# Binding a loop-rich surface on 5-carboxymethyl-2-hydroxymuconate Delta-isomerase

An arginine stands at the middle of this site on 5-carboxymethyl-2-hydroxymuconate Delta-isomerase from Rhodobacterales. Around it lie glycine-containing loops, further basic side chains and a helical patch of alanines. A 77-residue minibinder lays two helices across this surface.

Target sequence: MPHLMIDYSPNLEATVDISALCDHIRRAAIETGVFPMAGIRVRAFAASHVSIADGDAKHGYIDISVRLRKGRSTAAKRAATQAIFNAASTFLAPVMAQHSIALSMEMRDIDPILSPKSGTIRDHL

Starting binder sequence: HPSQAEIRRMIRRTLRIMSRLNERLDELNSALVAAEARAPGNPEAQAEARRTRRQIRETKRRLDFYFGILQMLQAMQ

In silico complex, binder last:
Amino acid sequence: MPHLMIDYSPNLEATVDISALCDHIRRAAIETGVFPMAGIRVRAFAASHVSIADGDAKHGYIDISVRLRKGRSTAAKRAATQAIFNAASTFLAPVMAQHSIALSMEMRDIDPILSPKSGTIRDHL
Amino acid sequence: HPSQAEIRRMIRRTLRIMSRLNERLDELNSALVAAEARAPGNPEAQAEARRTRRQIRETKRRLDFYFGILQMLQAMQ
């Protein structure tokens, strides 16, 4: 049940295809092998209000938050984090070469006691 | 040396196996939570928790094995 959430500064919509980024991250997440494929969900949200670094409006950001249920090894999670971050970096490289953008990512475990789930996506694959 | 098409097929099969193992691991973790909640004063639930922990360890070993295979195959692309 991995949640992959992208929050980003809205000034990037002029130069970044956010939907394509979501698809790219989804494919990268599948290729890590650390997630049940039926549970992978990538979504993006534009920030309503932004203030970055020295406050200059030219700055933008993209933050990727990944939550997955605990139990994978630290090595597998580290490799997955690096692979997803590299996929995002590669996708964004042309834009980041021309614009001020902070790209960041974090992966966290979900406590199984506090994470009930139910779903039927697996039945439709 | 295998073709790129053969490597991609092996990667897809490996990812399918790992996806099922990740689902099993999540199911086993939920079962362990439930068994541990019932375990105080309940020898049957205690035995279930021990059995579930063994299954979790086995599933993790299989995931580590296939993760190694996946990394090797992806390096060959």

The arginine is target R72, which meets N22, L25 and D26 on the binder's first helix. Every structure described here, and every gain, loss or tie, is a computational estimate rather than a measurement. Each step makes one or more replacements in the best design so far and is judged against it.

## 1. S19K/K60Y/L70S

On the first helix, binder S19 hydrogen-bonds to the backbone of target M37. On the second, K60 rests against target G71, and L70 grazes target E31, T32 and G33.

Against the target, S19K/K60Y/L70S is predicted to make a far worse binder, so the starting design stays. The variant cannot be placed reliably on the target. Larger side chains at 19 and 60 may crowd the target's loops, but no single replacement can be blamed.

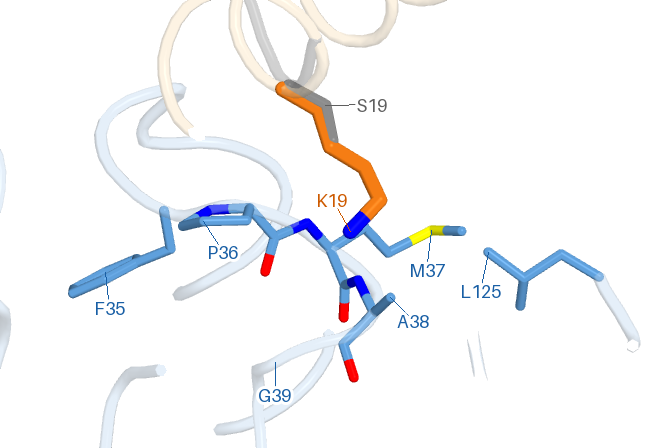
S19K laid onto the earlier design's pose, with the old side chain gray, the new one orange, and target residues including P36, M37 and A38 blue. Only one of the repeated predictions is pictured each time, with dashes for its possible hydrogen bonds; the text goes by what most predictions agree on, which may be fewer bonds.

## 2. N29Q

Binder N29, on the first helix, forms a hydrogen bond with the backbone of target K70.

For the binder carrying N29Q, the modelled association is favored over that of the starting design, and the replacement is carried forward. Glutamine keeps the bond and also reaches target P112. Its extra methylene probably adds contact while preserving the amide. Elsewhere, binder F67 picks up target A75, and binder N22 loses its packing against target R72.

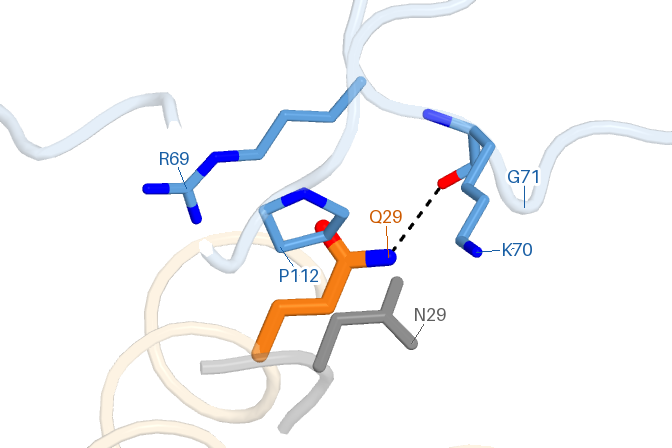
N29Q beside target R69, K70, G71 and P112.

## 3. V33I/K60S/L70Y

Binder V33, late in the first helix, nestles against target P112 and I113. Binder K60 meets target G71, and L70 skims the target's E31–G33 stretch.

Predicted binding by the V33I/K60S/L70Y variant trails far behind that of the best design so far, and it is set aside. No dependable bound arrangement emerges, so contacts cannot show whether added bulk at 33 or 70, or the shorter side chain at 60, is responsible.

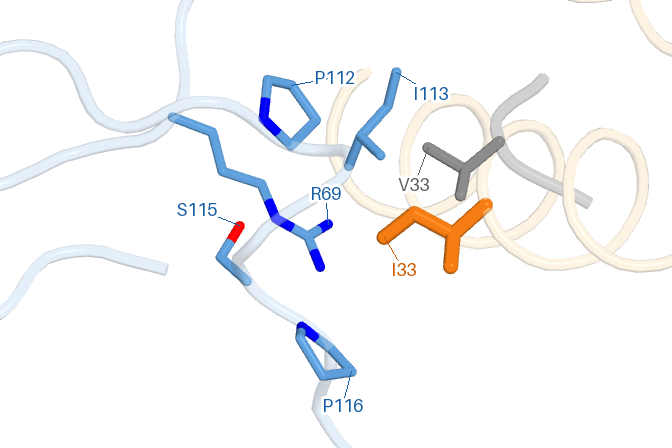
V33I with target R69, P112, I113, S115 and P116.

## 4. N22W

Binder N22 sits at the heart of the interface. It hydrogen-bonds to target R72 and the backbone of target G33, and lies against target V34, F35 and P36.

The N22W variant shows reduced computed binding and is not kept. Tryptophan retains the G33 bond and spreads onto target G71, but touches R72 without hydrogen-bonding to it, while binder F67 loses target A75 and A79. A small amide that both donates and accepts hydrogen bonds seems to suit this spot better than a bulky indole that only donates.

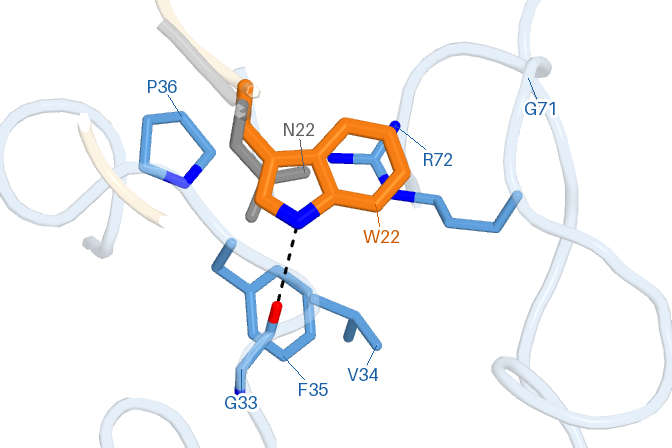
N22W among target G33, V34, F35, P36, G71 and R72.

## 5. F67H

From the second helix, binder F67 covers the target's alanine patch: A75, A76 and A79.

Against the best design so far, F67H is expected to lose on binding, and phenylalanine stays. Histidine reaches only A76. Alanine methyl groups offer no partner for its ring nitrogens, so the smaller, more polar ring probably gives up hydrophobic contact for little return.

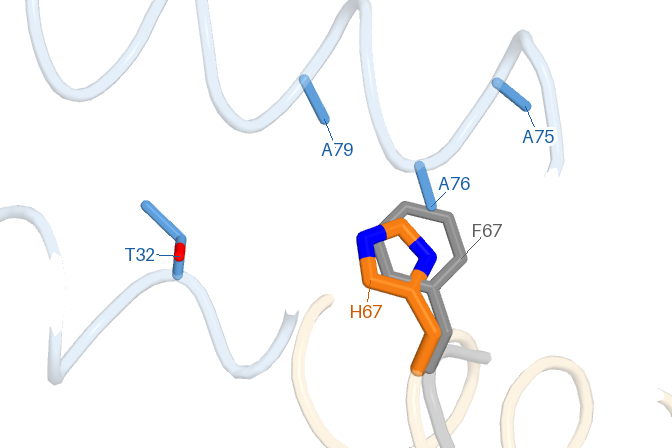
F67H facing target T32, A75, A76 and A79.

## 6. M18L/S19N

These are neighbors on the binder's first helix. M18 lies over target G33, and S19 bonds to the backbone of target M37.

Versus the best design so far, M18L/S19N is predicted to bind better, and both replacements are adopted. Each new residue keeps its predecessor's contact, while binder F67 trades target A75 for V34. Leucine may cover the glycine with less flexibility, or asparagine may meet the backbone at a better angle, but their contributions cannot be separated.

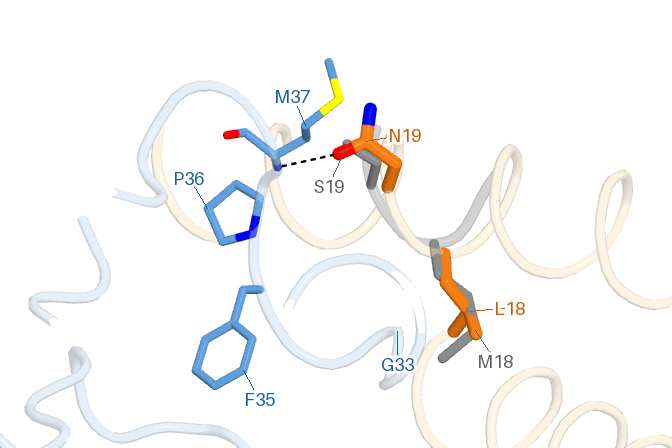
M18L and S19N alongside target G33, F35, P36 and M37.

## 7. L18R/Q74F

Binder L18 covers target G33. Near the end of the second helix, Q74 hydrogen-bonds to the backbone of target E31.

L18R/Q74F makes for a far worse binder in the prediction and is dropped. Arginine stays on G33 and adds a bond to its backbone, but phenylalanine cannot replace the glutamine's hydrogen bond and only brushes E31. Binder F67 slips from target V34 back to A75. The lost bond and a partly buried charge at 18 could both contribute.

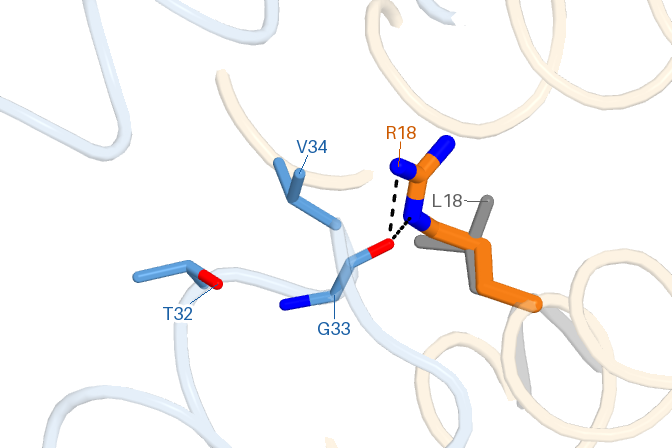
L18R next to target T32, G33 and V34.

## 8. L18E

Here binder L18, the nonpolar cover for target G33, is replaced alone.

With L18E, the computed association is disfavored relative to the best design so far, and leucine remains. Glutamate still touches G33 and forms a salt bridge with target R72. That arginine now contacts binder L63 instead of L25, and binder F67 shifts from target V34 to A75. The ion pair apparently does not repay this rearrangement or the cost of stripping water from a carboxylate.

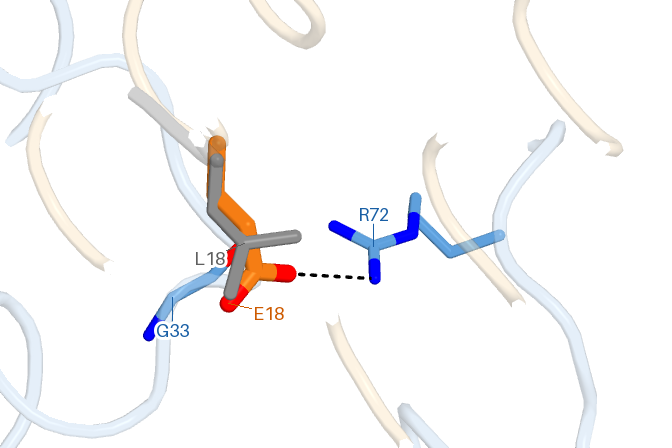
L18E with target G33 and R72.

## 9. F67P/L70P

Both positions lie within the binder's second helix. F67 sits on target V34, A76 and A79, while L70 makes only glancing contact with target E31–G33.

Modelled binding by the F67P/L70P variant falls far short of that of the best design so far, and it is discarded. Neither proline keeps a steady hold on the target. Binder Q74 loses its bond to target E31, and target R72 again exchanges binder L25 for L63. Proline lacks the backbone NH that a helix needs, so the pair probably distorts the helix besides removing the aromatic ring.

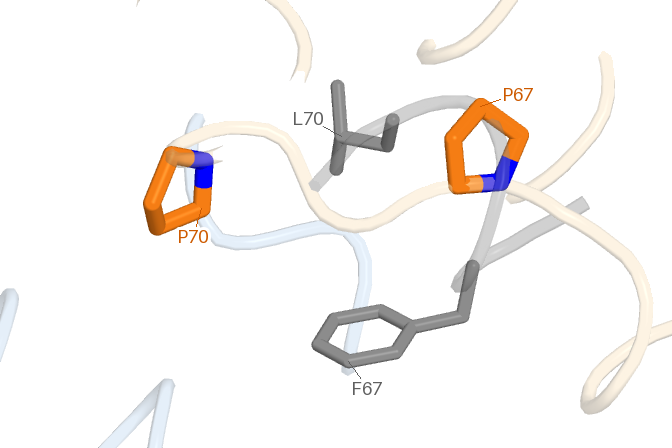
F67P/L70P with the old binder laid onto the new pose and no target residue near enough to be drawn.

## 10. L15F

Binder L15, on the first helix, leans against target E31 at one end of the interface.

The L15F variant shows greatly reduced predicted binding and is not retained. The ring touches both E31 and target G33, but binder L18 loses G33 and binder Q74 loses its bond to E31. The larger side chain appears to make room by displacing its neighbors from the target.

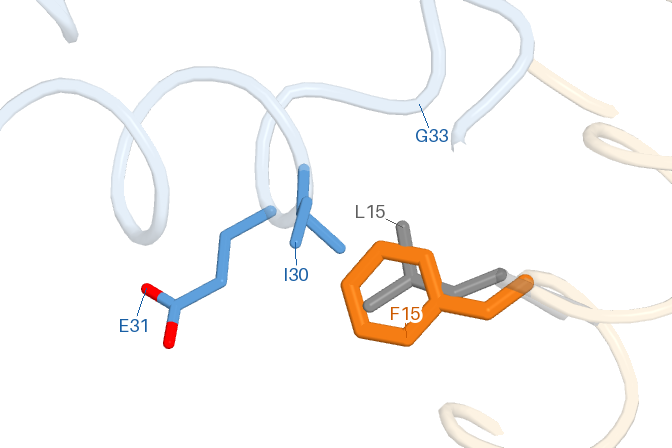
L15F near target I30, E31 and G33.

## 11. S30D/A35V

Binder S30 hydrogen-bonds to target R69. A35, farther along the first helix, has no lasting contact with the target.

Against the best design so far, S30D/A35V is expected to roughly tie on binding, and neither replacement is taken up. Aspartate forms salt bridges with target R69 and K117, valine stays off the target, and binder L25 gains contact with target G71. Exposed ion pairs compete with water, which may leave them worth little more than the serine's bond.

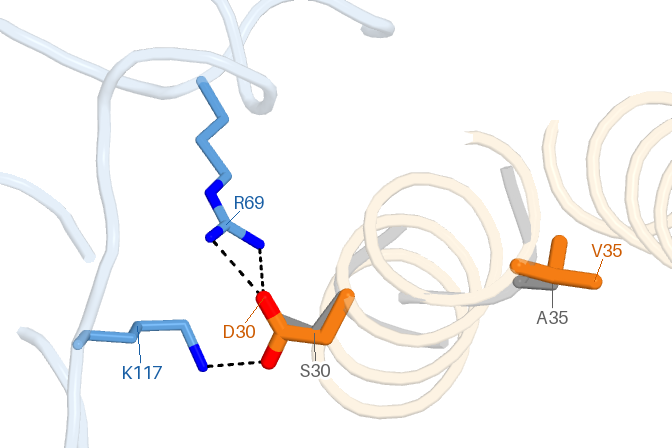
S30D/A35V with target R69 and K117.

## 12. N19L/E23V/D26Y

These residues line one face of the binder's first helix. N19 bonds to the backbone of target M37, and E23 lightly touches target P36, A38 and R122. D26 forms salt bridges with target R69 and K117, and its backbone also bonds to R69.

Versus the best design so far, N19L/E23V/D26Y is computed to bind far worse and is set aside. Its position on the target is too uncertain to read contacts from. Removing an amide and both carboxylates plausibly leaves polar target groups without partners.

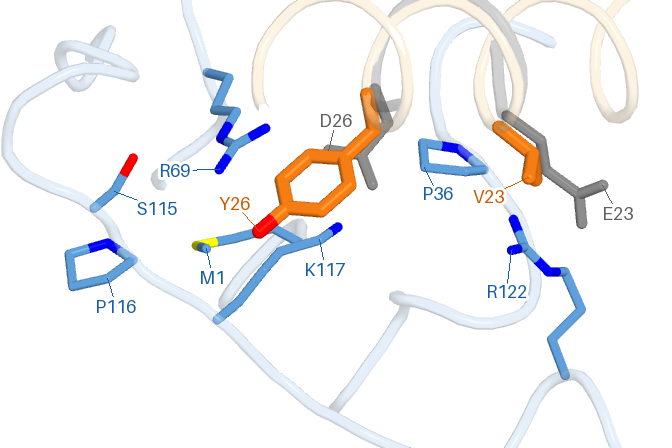
D26Y and E23V laid onto the earlier design's pose, near target P36, R69, K117 and R122.

## 13. E27D

Binder E27, on the first helix, makes a salt bridge with target R122.

Against the target, E27D is predicted to make a better binder, and it is carried forward. Aspartate forms the same bridge, so the contacts do not explain the gain. One possibility is that the shorter side chain gives up less freedom of movement on pairing with the arginine.

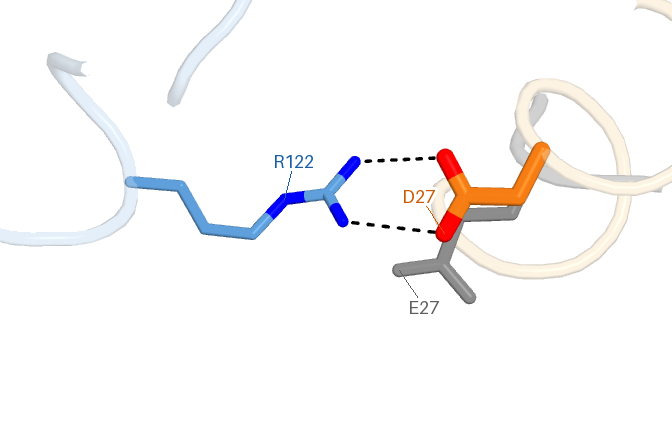
E27D opposite target R122.

## 14. D27Q/F67Y

Binder D27 pairs with target R122, and binder F67 covers target V34, A76 and A79.

For the binder carrying D27Q/F67Y, the modelled association is strongly disfavored, and the best design so far stands. Glutamine lets go of R122, and binder N22 loses its hydrogen bond to target R72. Tyrosine preserves the ring's contacts and adds a bond to the A76 backbone. The missing charge is a plausible cause, though the new hydroxyl may carry a cost too.

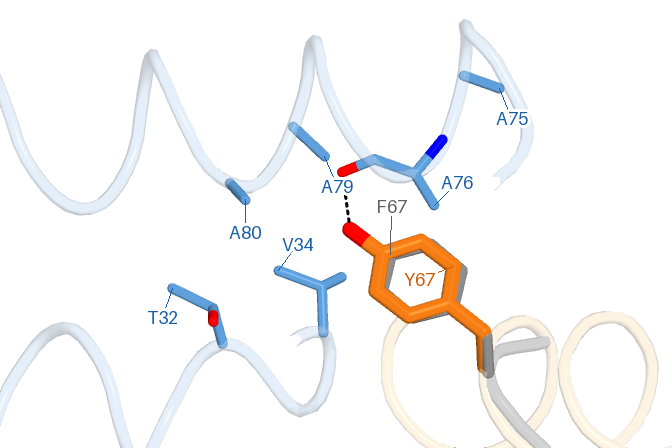
F67Y against target V34, A75, A76, A79 and A80.

## 15. L15I/F67Y/L70H

Binder L15 touches target E31, F67 lies on target V34, A76 and A79, and L70 sits at the fringe of target E31–G33.

Predicted binding by the L15I/F67Y/L70H variant trails that of the best design so far, so none is kept. Isoleucine holds on to E31, and tyrosine again bonds to the A76 backbone. Histidine gains a bond to the E31 backbone as binder Q74 loses its own, which suggests competition for one partner. Any of the replacements could account for the loss.

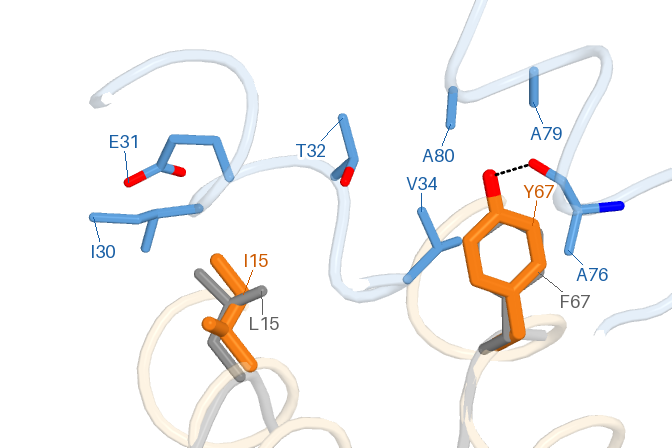
F67Y and L15I with target I30, E31, V34, A76 and A79.

## 16. S30D

Binder S30, the hydrogen-bond partner of target R69, is now replaced by itself.

The S30D variant shows essentially unchanged computed binding, and serine stays. The salt bridges to target R69 and K117 return, as in step 11, so A35V was probably not masking a benefit there. Binder D26 already engages these basic residues, and a further carboxylate may have little to add.

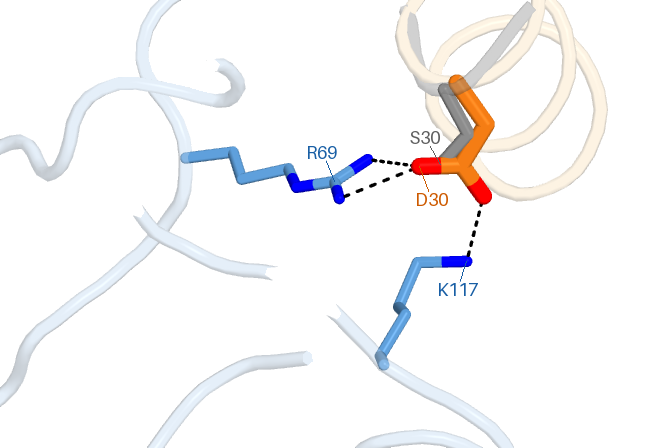
S30D beside target R69 and K117.

## 17. L18Y/D27K/Q29S

Along the binder's first helix, L18 covers target G33, D27 pairs with target R122, and Q29 bonds to the backbone of target K70 while touching target P112.

Against the best design so far, L18Y/D27K/Q29S is expected to lose heavily on binding and is dropped. No trustworthy complex is obtained. Lysine might repel R122, serine may be too short for the glutamine's contacts, and tyrosine could crowd G33, but these explanations cannot be told apart.

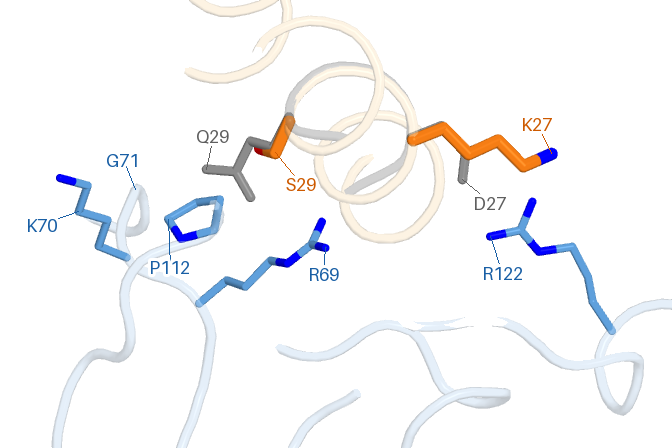
Q29S and D27K laid onto the earlier design's pose, with target R69, K70, G71, P112 and R122.

## 18. D27W/S30E/F67L

Binder D27 and S30 engage target R122 and R69, respectively, while binder F67 spans target V34, A76 and A79.

Versus the best design so far, D27W/S30E/F67L binds worse in the prediction and is not adopted. Tryptophan finds no stable contact, whereas glutamate lies along R69 and forms a salt bridge with it. Leucine leaves the alanines and touches target G33 and V34. The losses at 27 and 67 probably outweigh anything gained at 30.

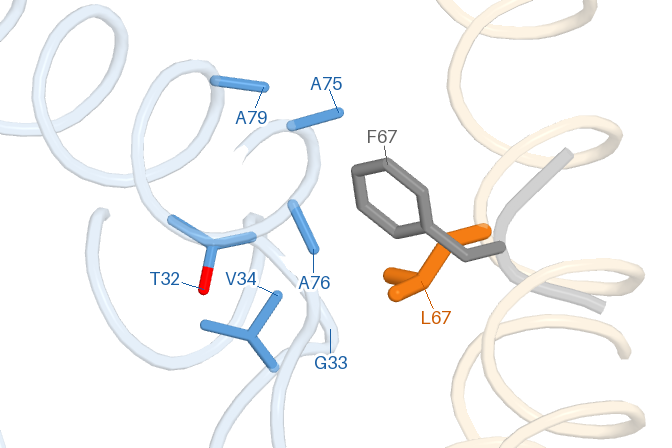
F67L among target G33, V34, A75, A76 and A79.

## 19. P40D/K60Q/Q74Y

Binder P40 lies in the loop between the helices, without steady contact with the target. On the second helix, K60 rests on target G71 and Q74 bonds to the backbone of target E31.

Against the target, P40D/K60Q/Q74Y makes for a better predicted binder, and all three replacements are kept. Glutamine hydrogen-bonds to the G71 backbone, tyrosine preserves the E31 bond, and aspartate stays off the target. The new bond may help, as may a less positive binder facing a basic site, but the credit belongs to the set.

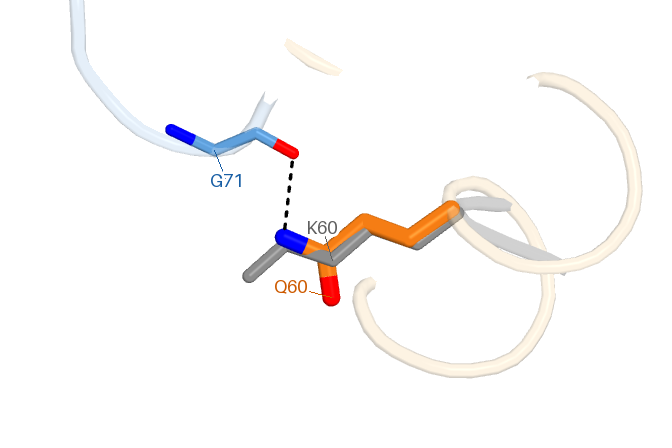
K60Q beside target G71.

## The best design and what the target wants

The best design overall comes from step 19 and carries M18L/S19N/E27D/N29Q/P40D/K60Q/Q74Y. It is predicted to bind far better than the starting design, and its interface is modelled with confidence.

Final binder sequence: HPSQAEIRRMIRRTLRILNRLNERLDDLQSALVAAEARADGNPEAQAEARRTRRQIRETQRRLDFYFGILQMLYAMQ

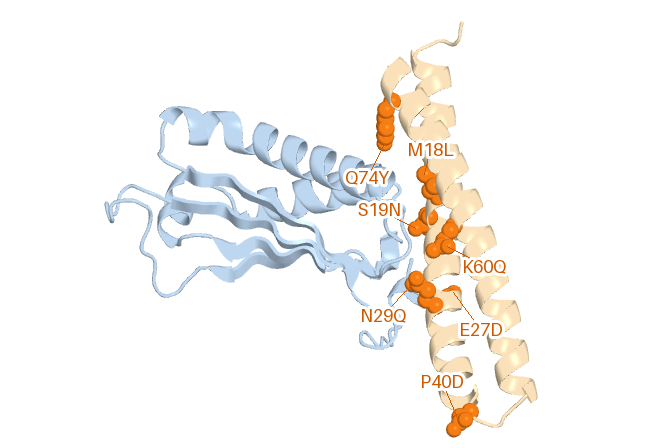
The whole final complex, with the target pale blue, the binder pale orange and the side chains that differ from the start as orange spheres.

The predictions favor a binder that offers hydrogen bonds to the target's exposed backbone. Binder N19, N22, Q29 and Q60 present amides to target M37, G33, K70 and G71, respectively, and binder Y74 bonds to target E31. Fit matters as well as chemistry: glutamine is preferred to asparagine at 29, and at 22 a compact asparagine that also bonds to target R72 is preferred to tryptophan.

They also favor acidic side chains opposite the target's basic ones. Binder D26 pairs with target R72 and K117, and binder E23 and D27 with target R122, with aspartate preferred to glutamate at 27. At binder position 30, serine serves as well as aspartate. The nonpolar contacts come from aliphatic side chains at binder 15, 18, 25 and 33, and from phenylalanine at 67 over target V34, A76 and A79.

Single replacements in the binder argue against phenylalanine at 15, glutamate at 18, tryptophan at 22 and histidine at 67. Combined replacements argue, less specifically, against prolines in the second helix and against removing the acids at 23, 26 and 27. An added contact is no assurance of better predicted binding, especially when a neighboring residue loses its own.